# Sequence Edits at the Interface of an Antibody Fv and a DUF167 Domain Protein

The target is the DUF167 domain-containing protein from *Thiorhodospira sibirica*.

Target sequence: MNPNSTATAATPLPPFLVSRDAQMLLYIRVQPRASRDKIAGRFGERLKICITAPPVDGAANEHLLCFIARHCKVARRDVALLQGNSSRDKTIALPVTADFSALLAFA

Starting Fv, VH then VL, each chain numbered sequentially from its first residue: VH: QVQLQQWGAGLLKPSETLSLTCAVYGVSVTRRSLYWIRQPPGKGLEWIGEILSNGITFYNPSLKSRVTISVDTSKNQFSLKLSSVTAADTAVYYCARSLPVYTPSGVIALGIWGQGTMVTVSS VL: DIQMTQSPSSLSASVGDRVTITCRASQSIGTRLNWYQQKPGKAPKLLIYAADRLQSGVPSRFSGSGSGTDFTLTISSLQPEDFATYYCQQTVRIQTTFGQGTKLEIK

Modelled complex:
């Protein structure tokens, strides 16, 4: 589901997706050292994402960004970590042309 | 053609509240993200904050407790308030607006700027 | 917070010279970098966005290059109207930051 087709005035976005010009902001809570990578559902106003990587250094962030890029069907270079470099609470930027269907399943 | 024009009081005493207004011409004030940027005399540019089309705000952490950005849709204007000013807040203040540019990475670029307002905080 | 460092801080050049200004980010920003020109008493003017894309109305003598941490603005043949201060800006974080500026003066 494309956010331009579902994120118009007729369908409000969930709190973990926020439109910002040509970007969509994704608000997440990361659980590292999980048994598998997955989108785990709502965590308050955030989307909880589990990753298998340990909670250390940029490798864990890179693993997370690759996971998100894959599920949203965009190139890794088009995904940016806007806030939360050293925090479990992160804000991710995605292009508005991304496929948000996997995320919106948890709206 | 999109234009920004800005105004407000340019001379303040310490502890007063800076208040600036920026009028948006040619498009709705809620169409794109809007910005306040400042530049102390002879110095570089510092981002103050951003307000999104849906009203969400982001502020520079160094200013967050003192800054408010708001929109008046009936007048097609947005504003900056900065409370408890000191001499360190002396700067030229600019409003700015992002351009509708597309890149695969989603870059945000400030292509439209107000003319600037010099604000001096006396010592 | 991402620091942007420009080199040189100031530069003297003659009309017709090829001028190169560099910008270094304290961590990788991909291509999420913009260049601005500012003349005294005026607001900044956007020149280049996304590292290498020329803004509409900007003369083709301006070009940008780089990715990751190292970026370059080039003026291929300096004109009298190009004497100004130039700033780079990262937009990978919500807290956008600018370089300290490079002042380009007439020799």
């Amino acid at each position: 589901m494309n956010p331009n087709s579902t994120a118009t005035a007729a369908t409000p976005l969930p709190p973990f997706l926020v439109s910002r010009d040509a970007q969509m902001l994704l608000y997440i809570r990361v659980q590292p050292r999980a048994s598998r990578d997955k989108i785990a559902g709502r965590f308050g106003e955030r989307l909880k994402i589990c990753i298998t990587a340990p909670p250390v250094d940029g490798a864990a962030n890179e693993h997370l960004l690759c996971f998100i890029a894959r599920h949203c069907k965009v190139a890794r270079r088009d995904v940016a970590l806007l806030q939360g470099n050293s925090s479990r609470d992160k804000t991710i930027a995605l292009p508005v042309t991304a496929d948000f269907s996997a995320l919106l399943a948890f709206a | 053609q999109v234009q920004l024009q800005q105004w407000g009081a340019g001379l303040l005493k310490p502890s007063e509240t800076l208040s600036l207004t920026c009028a948006v011409y040619g498009v709705s004030v809620t169409r794109r993200s809007l910005y306040w940027i400042r530049q102390p005399p002879g110095k570089g540019l510092e981002w103050i904050g951003e307000i999104l089309s849906n009203g969400i705000t982001f502020y520079n952490p160094s200013l967050k407790s003192r800054v408010t950005i708001s929109v008046d849709t009936s007048k097609n204007q947005f504003s900056l308030k900065l409370s408890s000013v000191t001499a360190a807040d002396t700067a030229v203040y600019y409003c700015a607006r992002s351009l509708p540019v597309y890149t695969p990475s989603g870059v945000i670029a400030l292509g439209i700027w107000g003319q600037g307002t010099m604000v001096t905080v006396s010592s | 917070d991402i620091q942007m460092t420009q080199s040189p801080s100031s530069l003297s050049a003659s009309v017709g010279d090829r001028v190169t200004i560099t910008c270094r980010a304290s961590q990788s920003i991909g291509t999420r970098l913009n260049w601005y020109q500012q003349k005294p008493g005026k607001a900044p003017k956007l020149l280049i966005y996304a590292a290498d894309r020329l803004q509409s109305g900007v003369p083709s003598r301006f070009s940008g290059s780089g990715s990751g941490t190292d970026f370059t603005l080039t003026i291929s043949s300096l004109q009298p109207e190009d004497f100004a201060t130039y700033y780079c800006q990262q937009t990978v974080r919500i807290q956008t930051t600018f370089g300290q500026g490079t002042k380009l003066e007439i020799k």

Every structure and every outcome below is computed, a summary of how a structure prediction model sees the interface, and nothing here has been measured in a laboratory.

## 1. VH G106S with VL I94L

The first step places G106S in CDR-H3 and I94L in CDR-L3. Predicted binding is stronger, and the pair becomes the incumbent. VH G106 offers the target's Q23 a hydrogen bond from its backbone; S106 keeps that bond and also packs against the target's A22 and P95. VL I94 rests on the target's L82 and Q83, and L94 does the same while adding a backbone-to-backbone hydrogen bond with L82. Both sites gain contacts, so the improvement cannot be assigned to either edit.

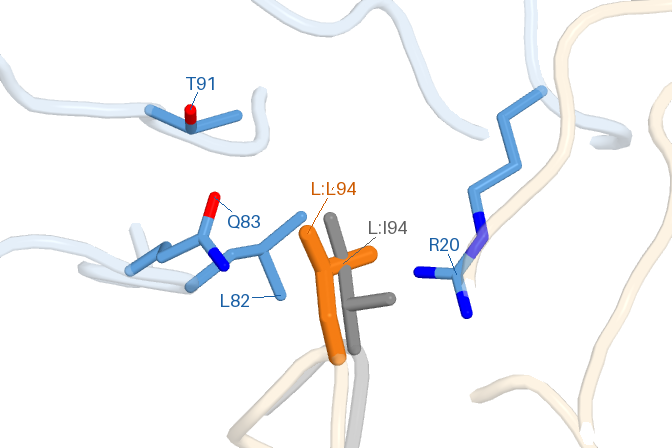
Close-up of VL I94L, with the old side chain in gray, the new one in orange and the target's R20, L82, Q83 and T91 in blue. Here and below, any dashes link polar atoms that lie close in one sampled model; the discussion ignores those that don't recur across predictions.

## 2. VH S106I

This step returns to CDR-H3 with S106I alone. The variant is inferior by the score, and S106 stays. I106 actually touches more of the target, packing on Q23, D78, A93, L94 and P95, but the backbone hydrogen bond to Q23 is gone. A likely reason is that added greasy contact does not repay the lost polar one.

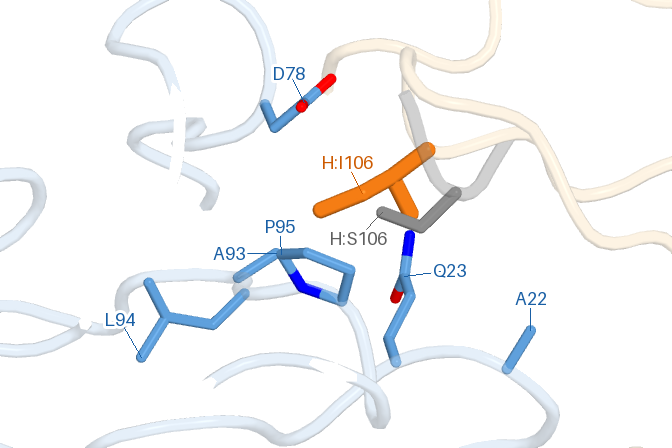
Close-up of VH S106I beside the target's A22, Q23, D78, A93, L94 and P95.

## 3. VH R32G with VH S106P

Here R32G in CDR-H1 joins S106P in CDR-H3. Predicted binding is weaker than the incumbent's, and neither edit is kept. Residue 32 has only a marginal contact with the target's D21, as arginine or as glycine. P106 packs on the target's Q23 and D78 but loses the backbone hydrogen bond to Q23. Proline has no backbone N–H to give, which may contribute. Nearby, VH S105 gains a backbone hydrogen bond to D78 and VH I108 packs on R20, yet these gains do not rescue the score. The two edits are not separated.

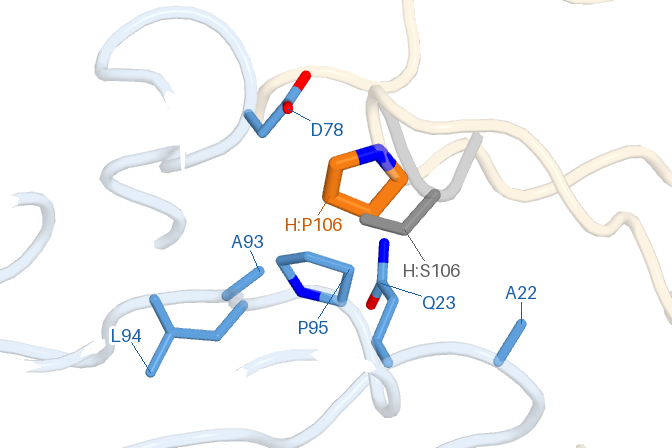
Close-up of VH S106P beside the target's A22, Q23, D78, A93, L94 and P95.

## 4. VH S33K with VH I108Y

The next pair is S33K in CDR-H1 and I108Y in CDR-H3. By the score it is far inferior, and the incumbent stands. In the incumbent, S33 makes two hydrogen bonds to the target's D21, one from its backbone and one from its side chain, while I108 packs on D21 and Q23. For the variant the model cannot place the binder with any confidence, so there are no new contacts to read. Lysine's positive charge might seem welcome beside an aspartate; perhaps its bulk is the problem, though I108Y could equally be to blame.

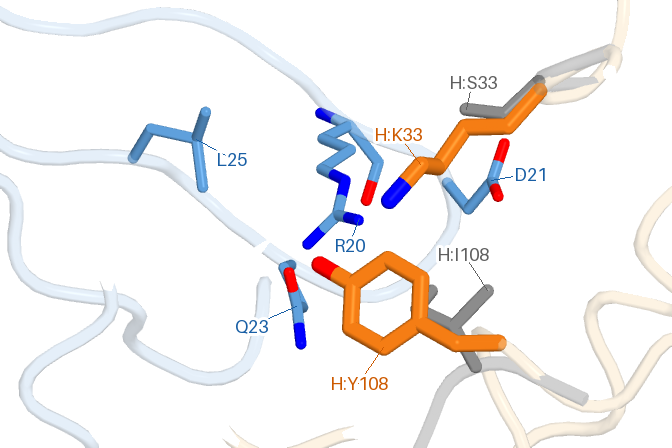
Close-up of VH S33K and I108Y, laid onto the earlier design's pose, with the target's R20, D21, Q23 and L25.

## 5. VH S98E with VH I108F

Both edits in this step lie in CDR-H3: S98E and I108F. Predicted binding is much weaker, and both are dropped. S98 hydrogen-bonds to the target's D21, and I108 packs on D21 and Q23. Neither replacement has a trustworthy placement. Glutamate brings a negative charge toward an aspartate that is already negative, so repulsion is a plausible factor. The share owed to phenylalanine at 108 remains unknown.

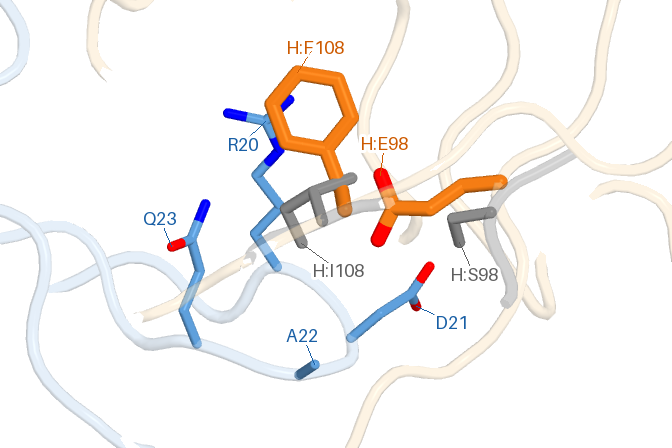
Close-up of VH S98E and I108F beside the target's R20, D21, A22 and Q23.

## 6. VH S106W with VL R93Y

This step spans both chains, with S106W in CDR-H3 and R93Y in CDR-L3. The result is a large loss in predicted binding, and the incumbent is unchanged. S106 packs on the target's A22 and P95 and holds Q23 through its backbone. VL R93 uses its side chain to hydrogen-bond the backbone of the target's L81, and it also packs on L82. The model gives no reliable position for the double variant. Tryptophan is far larger than serine and tyrosine lacks arginine's charge, but the step cannot say which change matters more.

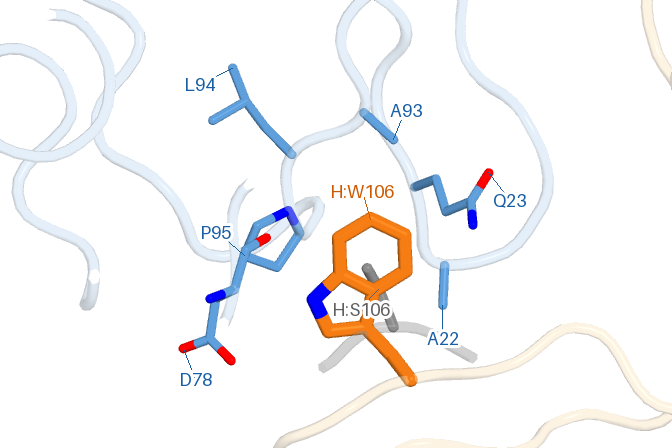
Close-up of VH S106W beside the target's A22, Q23, D78, A93, L94 and P95.

## 7. VL R32T with VL R93N

Two light-chain arginines change together: R32T in CDR-L1 and R93N in CDR-L3. The variant is far inferior by the score and is not carried forward. In the incumbent, the R32 side chain hydrogen-bonds to the backbone of the target's R77 and packs on A80, while R93 bonds to the backbone of L81 and packs on L82. With both replaced, the predicted complex is too uncertain to interpret. Threonine and asparagine are polar but shorter, so they may fail to reach the same partners.

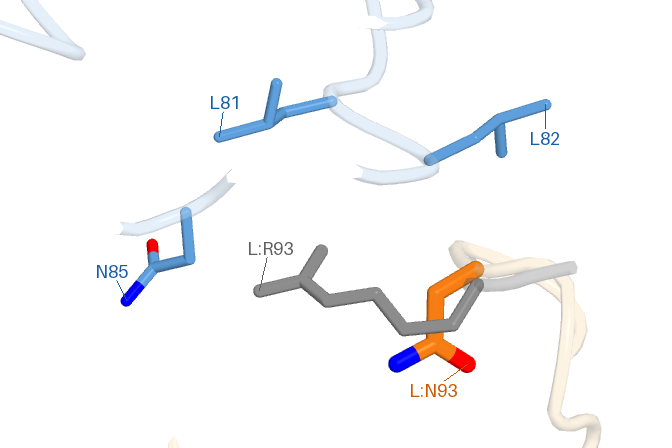
Close-up of VL R93N beside the target's L81, L82 and N85.

## 8. VL R93I

R93I, in CDR-L3, is tested on its own. Predicted binding falls sharply, and R93 remains in the incumbent. The hydrogen bond to the backbone of the target's L81 disappears, and I93 merely grazes L81 and L82. Isoleucine has no polar group in its side chain to replace that bond, which probably explains much of the loss. Because nothing else is edited, the cost belongs to this position.

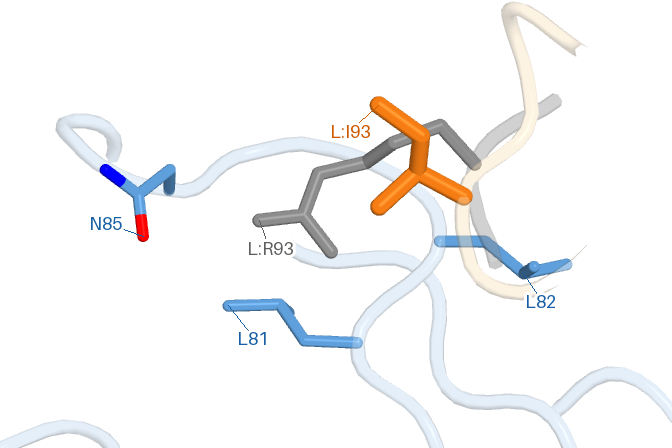
Close-up of VL R93I beside the target's L81, L82 and N85.

## 9. VL L94A

The neighboring residue in CDR-L3 is now trimmed by L94A. The score is essentially level with the incumbent's, and L94 is retained. A94 keeps the backbone-to-backbone hydrogen bond with the target's L82 and still packs on L82 and Q83. VH F58, in CDR-H2, also picks up packing on those two target residues, which may offset the smaller side chain. The larger leucine therefore does not appear essential here.

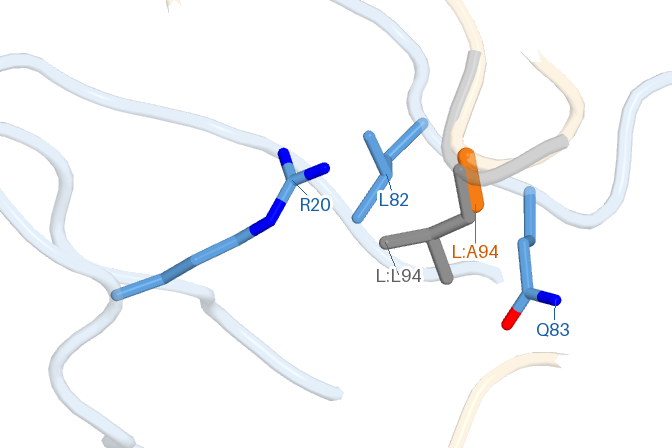
Close-up of VL L94A beside the target's R20, L82 and Q83.

## 10. VL V92L

Another single edit in CDR-L3 follows, V92L. It is superior by the score and becomes part of the new incumbent, alongside VH S106 and VL L94. V92 makes only faint contact with the target's A80, L81 and L82, whereas L92 packs properly on A80. The longer hydrophobic side chain probably fills space that valine leaves open, and with no companion edit the gain can be credited to this change.

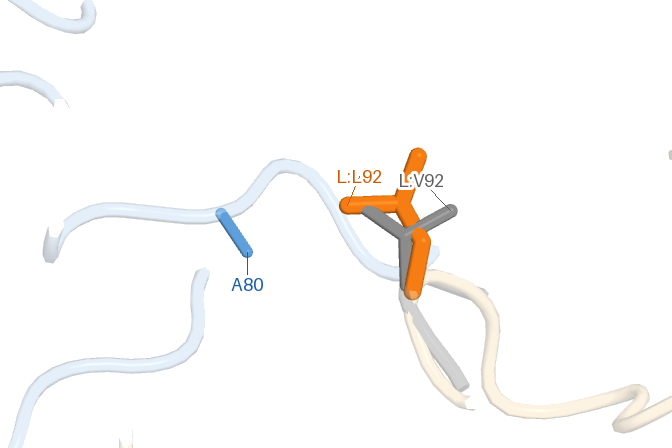
Close-up of VL V92L beside the target's A80.

## 11. VH Y35V with VL L94F

This step combines Y35V in CDR-H1 with L94F in CDR-L3. Predicted binding is far weaker, and the incumbent holds. VH Y35 has just a slight contact with the target's R20, while VL L94 carries the backbone pairing with L82 and packs on L82 and Q83. No dependable placement emerges for the variant. Phenylalanine may be too bulky at 94, but the contacts do not settle whether it or the loss of tyrosine does the damage.

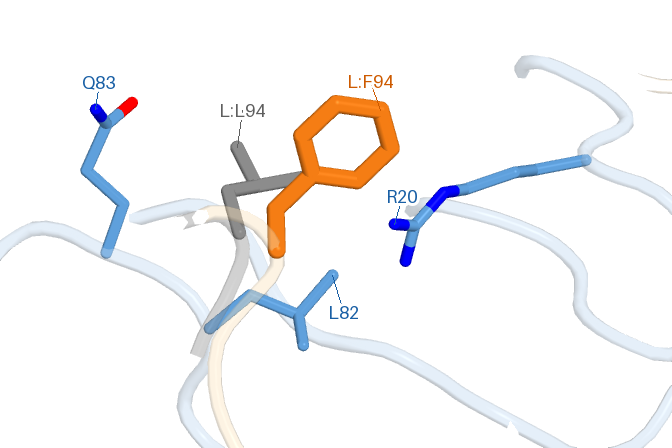
Close-up of VL L94F, laid onto the earlier design's pose, with the target's R20, L82 and Q83.

## 12. VH S33R with VH E50L

S33R in CDR-H1 is paired with E50L in CDR-H2. The drop in the score is large, and neither edit is accepted. S33 supplies the two hydrogen bonds to the target's D21, and E50 forms a salt bridge with the target's R20. The model does not commit to a pose for the variant. Leucine carries no charge and cannot form that salt bridge, a likely part of the cost, though S33R changes at the same time.

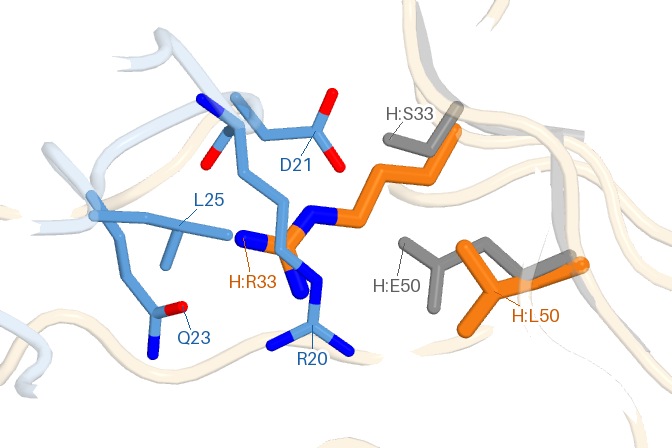
Close-up of VH S33R and E50L, laid onto the earlier design's pose, with the target's R20, D21, Q23 and L25.

## 13. VH S33R with VH P104G

S33R appears again, this time with P104G in CDR-H3. Once more the variant is far inferior by the score, and the incumbent is kept. P104 makes only glancing contact with the target's D78 and P95, while S33 holds D21. The predicted pose is again unreliable. Arginine's size at 33 is one possible cause, and glycine's extra flexibility at 104 is another; the step does not distinguish them.

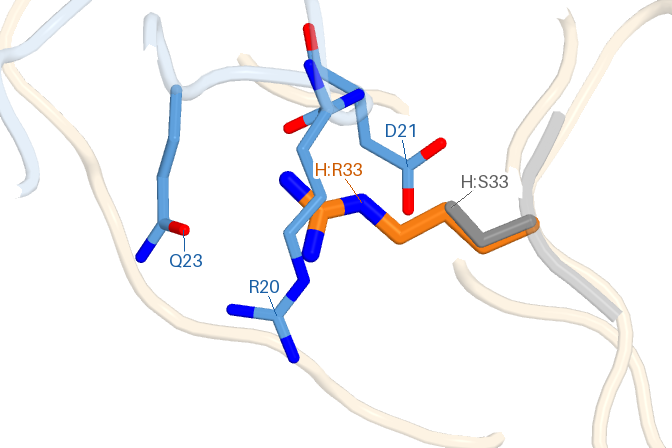
Close-up of VH S33R, laid onto the earlier design's pose, with the target's R20, D21 and Q23.

## 14. VL R32I

R32I is made alone in CDR-L1. Predicted binding is much weaker, so R32 stays. The side-chain hydrogen bond to the backbone of the target's R77 is lost, and I32 has no lasting contact with the target. The effects extend to CDR-H3: VH S105 loses its hydrogen bond to D78, and S106 no longer packs on A22 or P95. Isoleucine cannot hydrogen-bond through its side chain, which fits the direct loss. This single edit ties the cost to position 32.

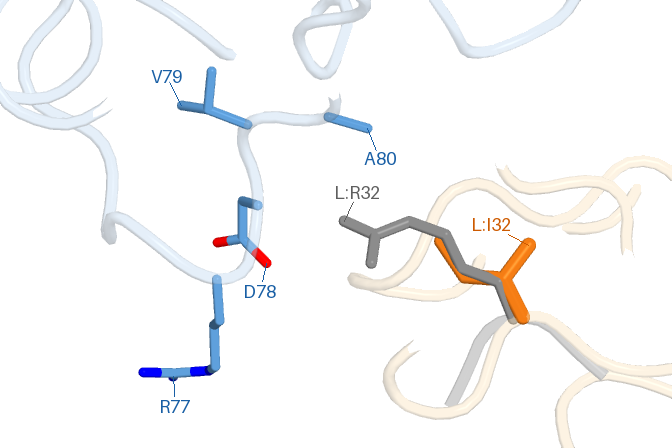
Close-up of VL R32I beside the target's R77, D78, V79 and A80.

## 15. VH S106N with VL T31I

S106N in CDR-H3 is combined with T31I in CDR-L1. Predicted binding is stronger, and the incumbent now carries both edits. N106 keeps the backbone hydrogen bond to the target's Q23 and the packing on A22 and P95. It adds packing on Q23 and a side-chain hydrogen bond to the backbone of L94. Asparagine's polar amide suits that extra bond. VL residue 31 has no steady target contact before or after, so the visible gains all sit at 106, but T31I is never tested apart and may contribute.

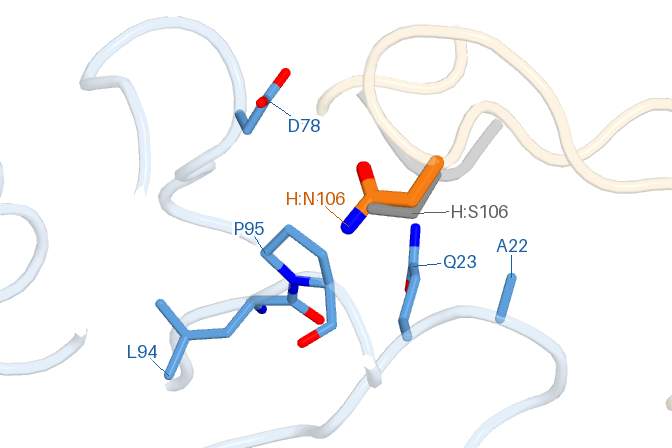
Close-up of VH S106N beside the target's A22, Q23, D78, L94 and P95.

## 16. VH R32G with VH S105Y

R32G returns in CDR-H1, now with S105Y in CDR-H3. By the score this is far inferior, and both are rejected. Residue 32 again has only a weak contact with the target's D21 in either form. S105 hydrogen-bonds to the target's D78, whereas Y105 scarcely meets it. Elsewhere, VH N106 loses its packing on A22 and I108 its packing on R20. Tyrosine's bulk may disturb this stretch of the loop, although R32G cannot be cleared.

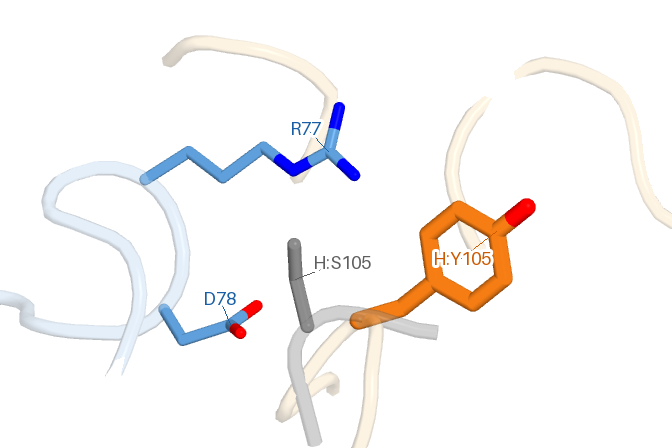
Close-up of VH S105Y beside the target's R77 and D78.

## 17. VH N106T with VL R93Q

This step joins N106T in CDR-H3 to R93Q in CDR-L3. Predicted binding is far weaker, leaving the incumbent in place. T106 retains the backbone hydrogen bond to the target's Q23 and packs on Q23, L94 and P95, but it loses the side-chain bond to the backbone of L94 and the contact with A22. VL Q93 gives up the bond to L81 and touches L82 only lightly. VH S105 gains a backbone hydrogen bond to D78, which does not compensate. Glutamine is polar but shorter than arginine and uncharged, a plausible handicap, though the edits are not separated.

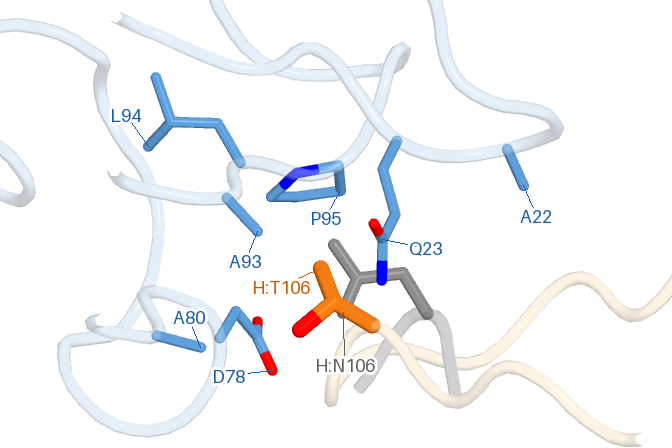
Close-up of VH N106T beside the target's A22, Q23, D78, A80, A93, L94 and P95.

## The best design and what the target wants

The best design overall is the incumbent from step 15, which differs from the start by VH G106N and VL T31I, V92L and I94L. Its predicted binding is far stronger than the starting design's, and its interface is modelled with confidence.

Final Fv, VH then VL: VH: QVQLQQWGAGLLKPSETLSLTCAVYGVSVTRRSLYWIRQPPGKGLEWIGEILSNGITFYNPSLKSRVTISVDTSKNQFSLKLSSVTAADTAVYYCARSLPVYTPSNVIALGIWGQGTMVTVSS VL: DIQMTQSPSSLSASVGDRVTITCRASQSIGIRLNWYQQKPGKAPKLLIYAADRLQSGVPSRFSGSGSGTDFTLTISSLQPEDFATYYCQQTLRLQTTFGQGTKLEIK

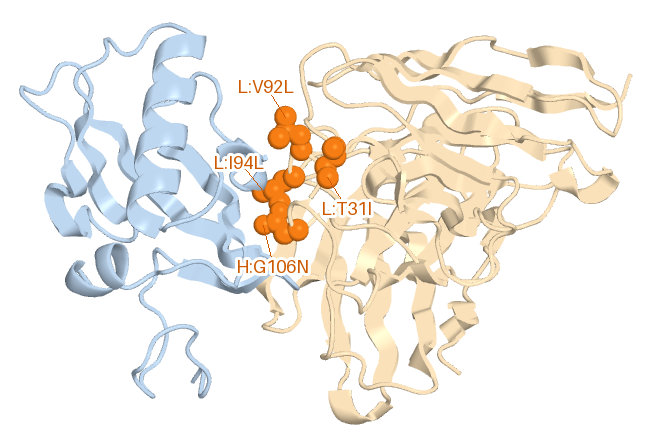
The whole final complex, with the target in pale blue, the binder in pale orange and the side chains that differ from the start as orange spheres.

The predictions favor a binder that meets this target with specific polar contacts and modest hydrophobic packing. The clearest lessons come from the light chain. Positions 32 and 93 want arginine, whose side chains hydrogen-bond to the backbone of the target's R77 and L81; isoleucine alone is very costly at either site, and the other replacements fail in company. Position 92 favors leucine over valine, against A80. Position 94 tolerates leucine or alanine, both of which keep the backbone pairing with L82, while phenylalanine is doubtful.

On the heavy chain, position 106 wants a small or medium polar residue that preserves the backbone bond to Q23. Asparagine looks best, with T31I as an unresolved partner, and isoleucine is worse on its own. Proline, tryptophan and threonine also lose, but always beside another edit.

Other heavy-chain lessons are more tentative because the edits were paired. The predictions support keeping small S33 and S98 near D21, E50 opposite R20, S105 by D78 and I108 against R20 and Q23. They advise against lysine or arginine at 33, a negative charge at 98, and large aromatics at 105 and 108. Across the interface, extra contact is no substitute for a well-placed hydrogen bond.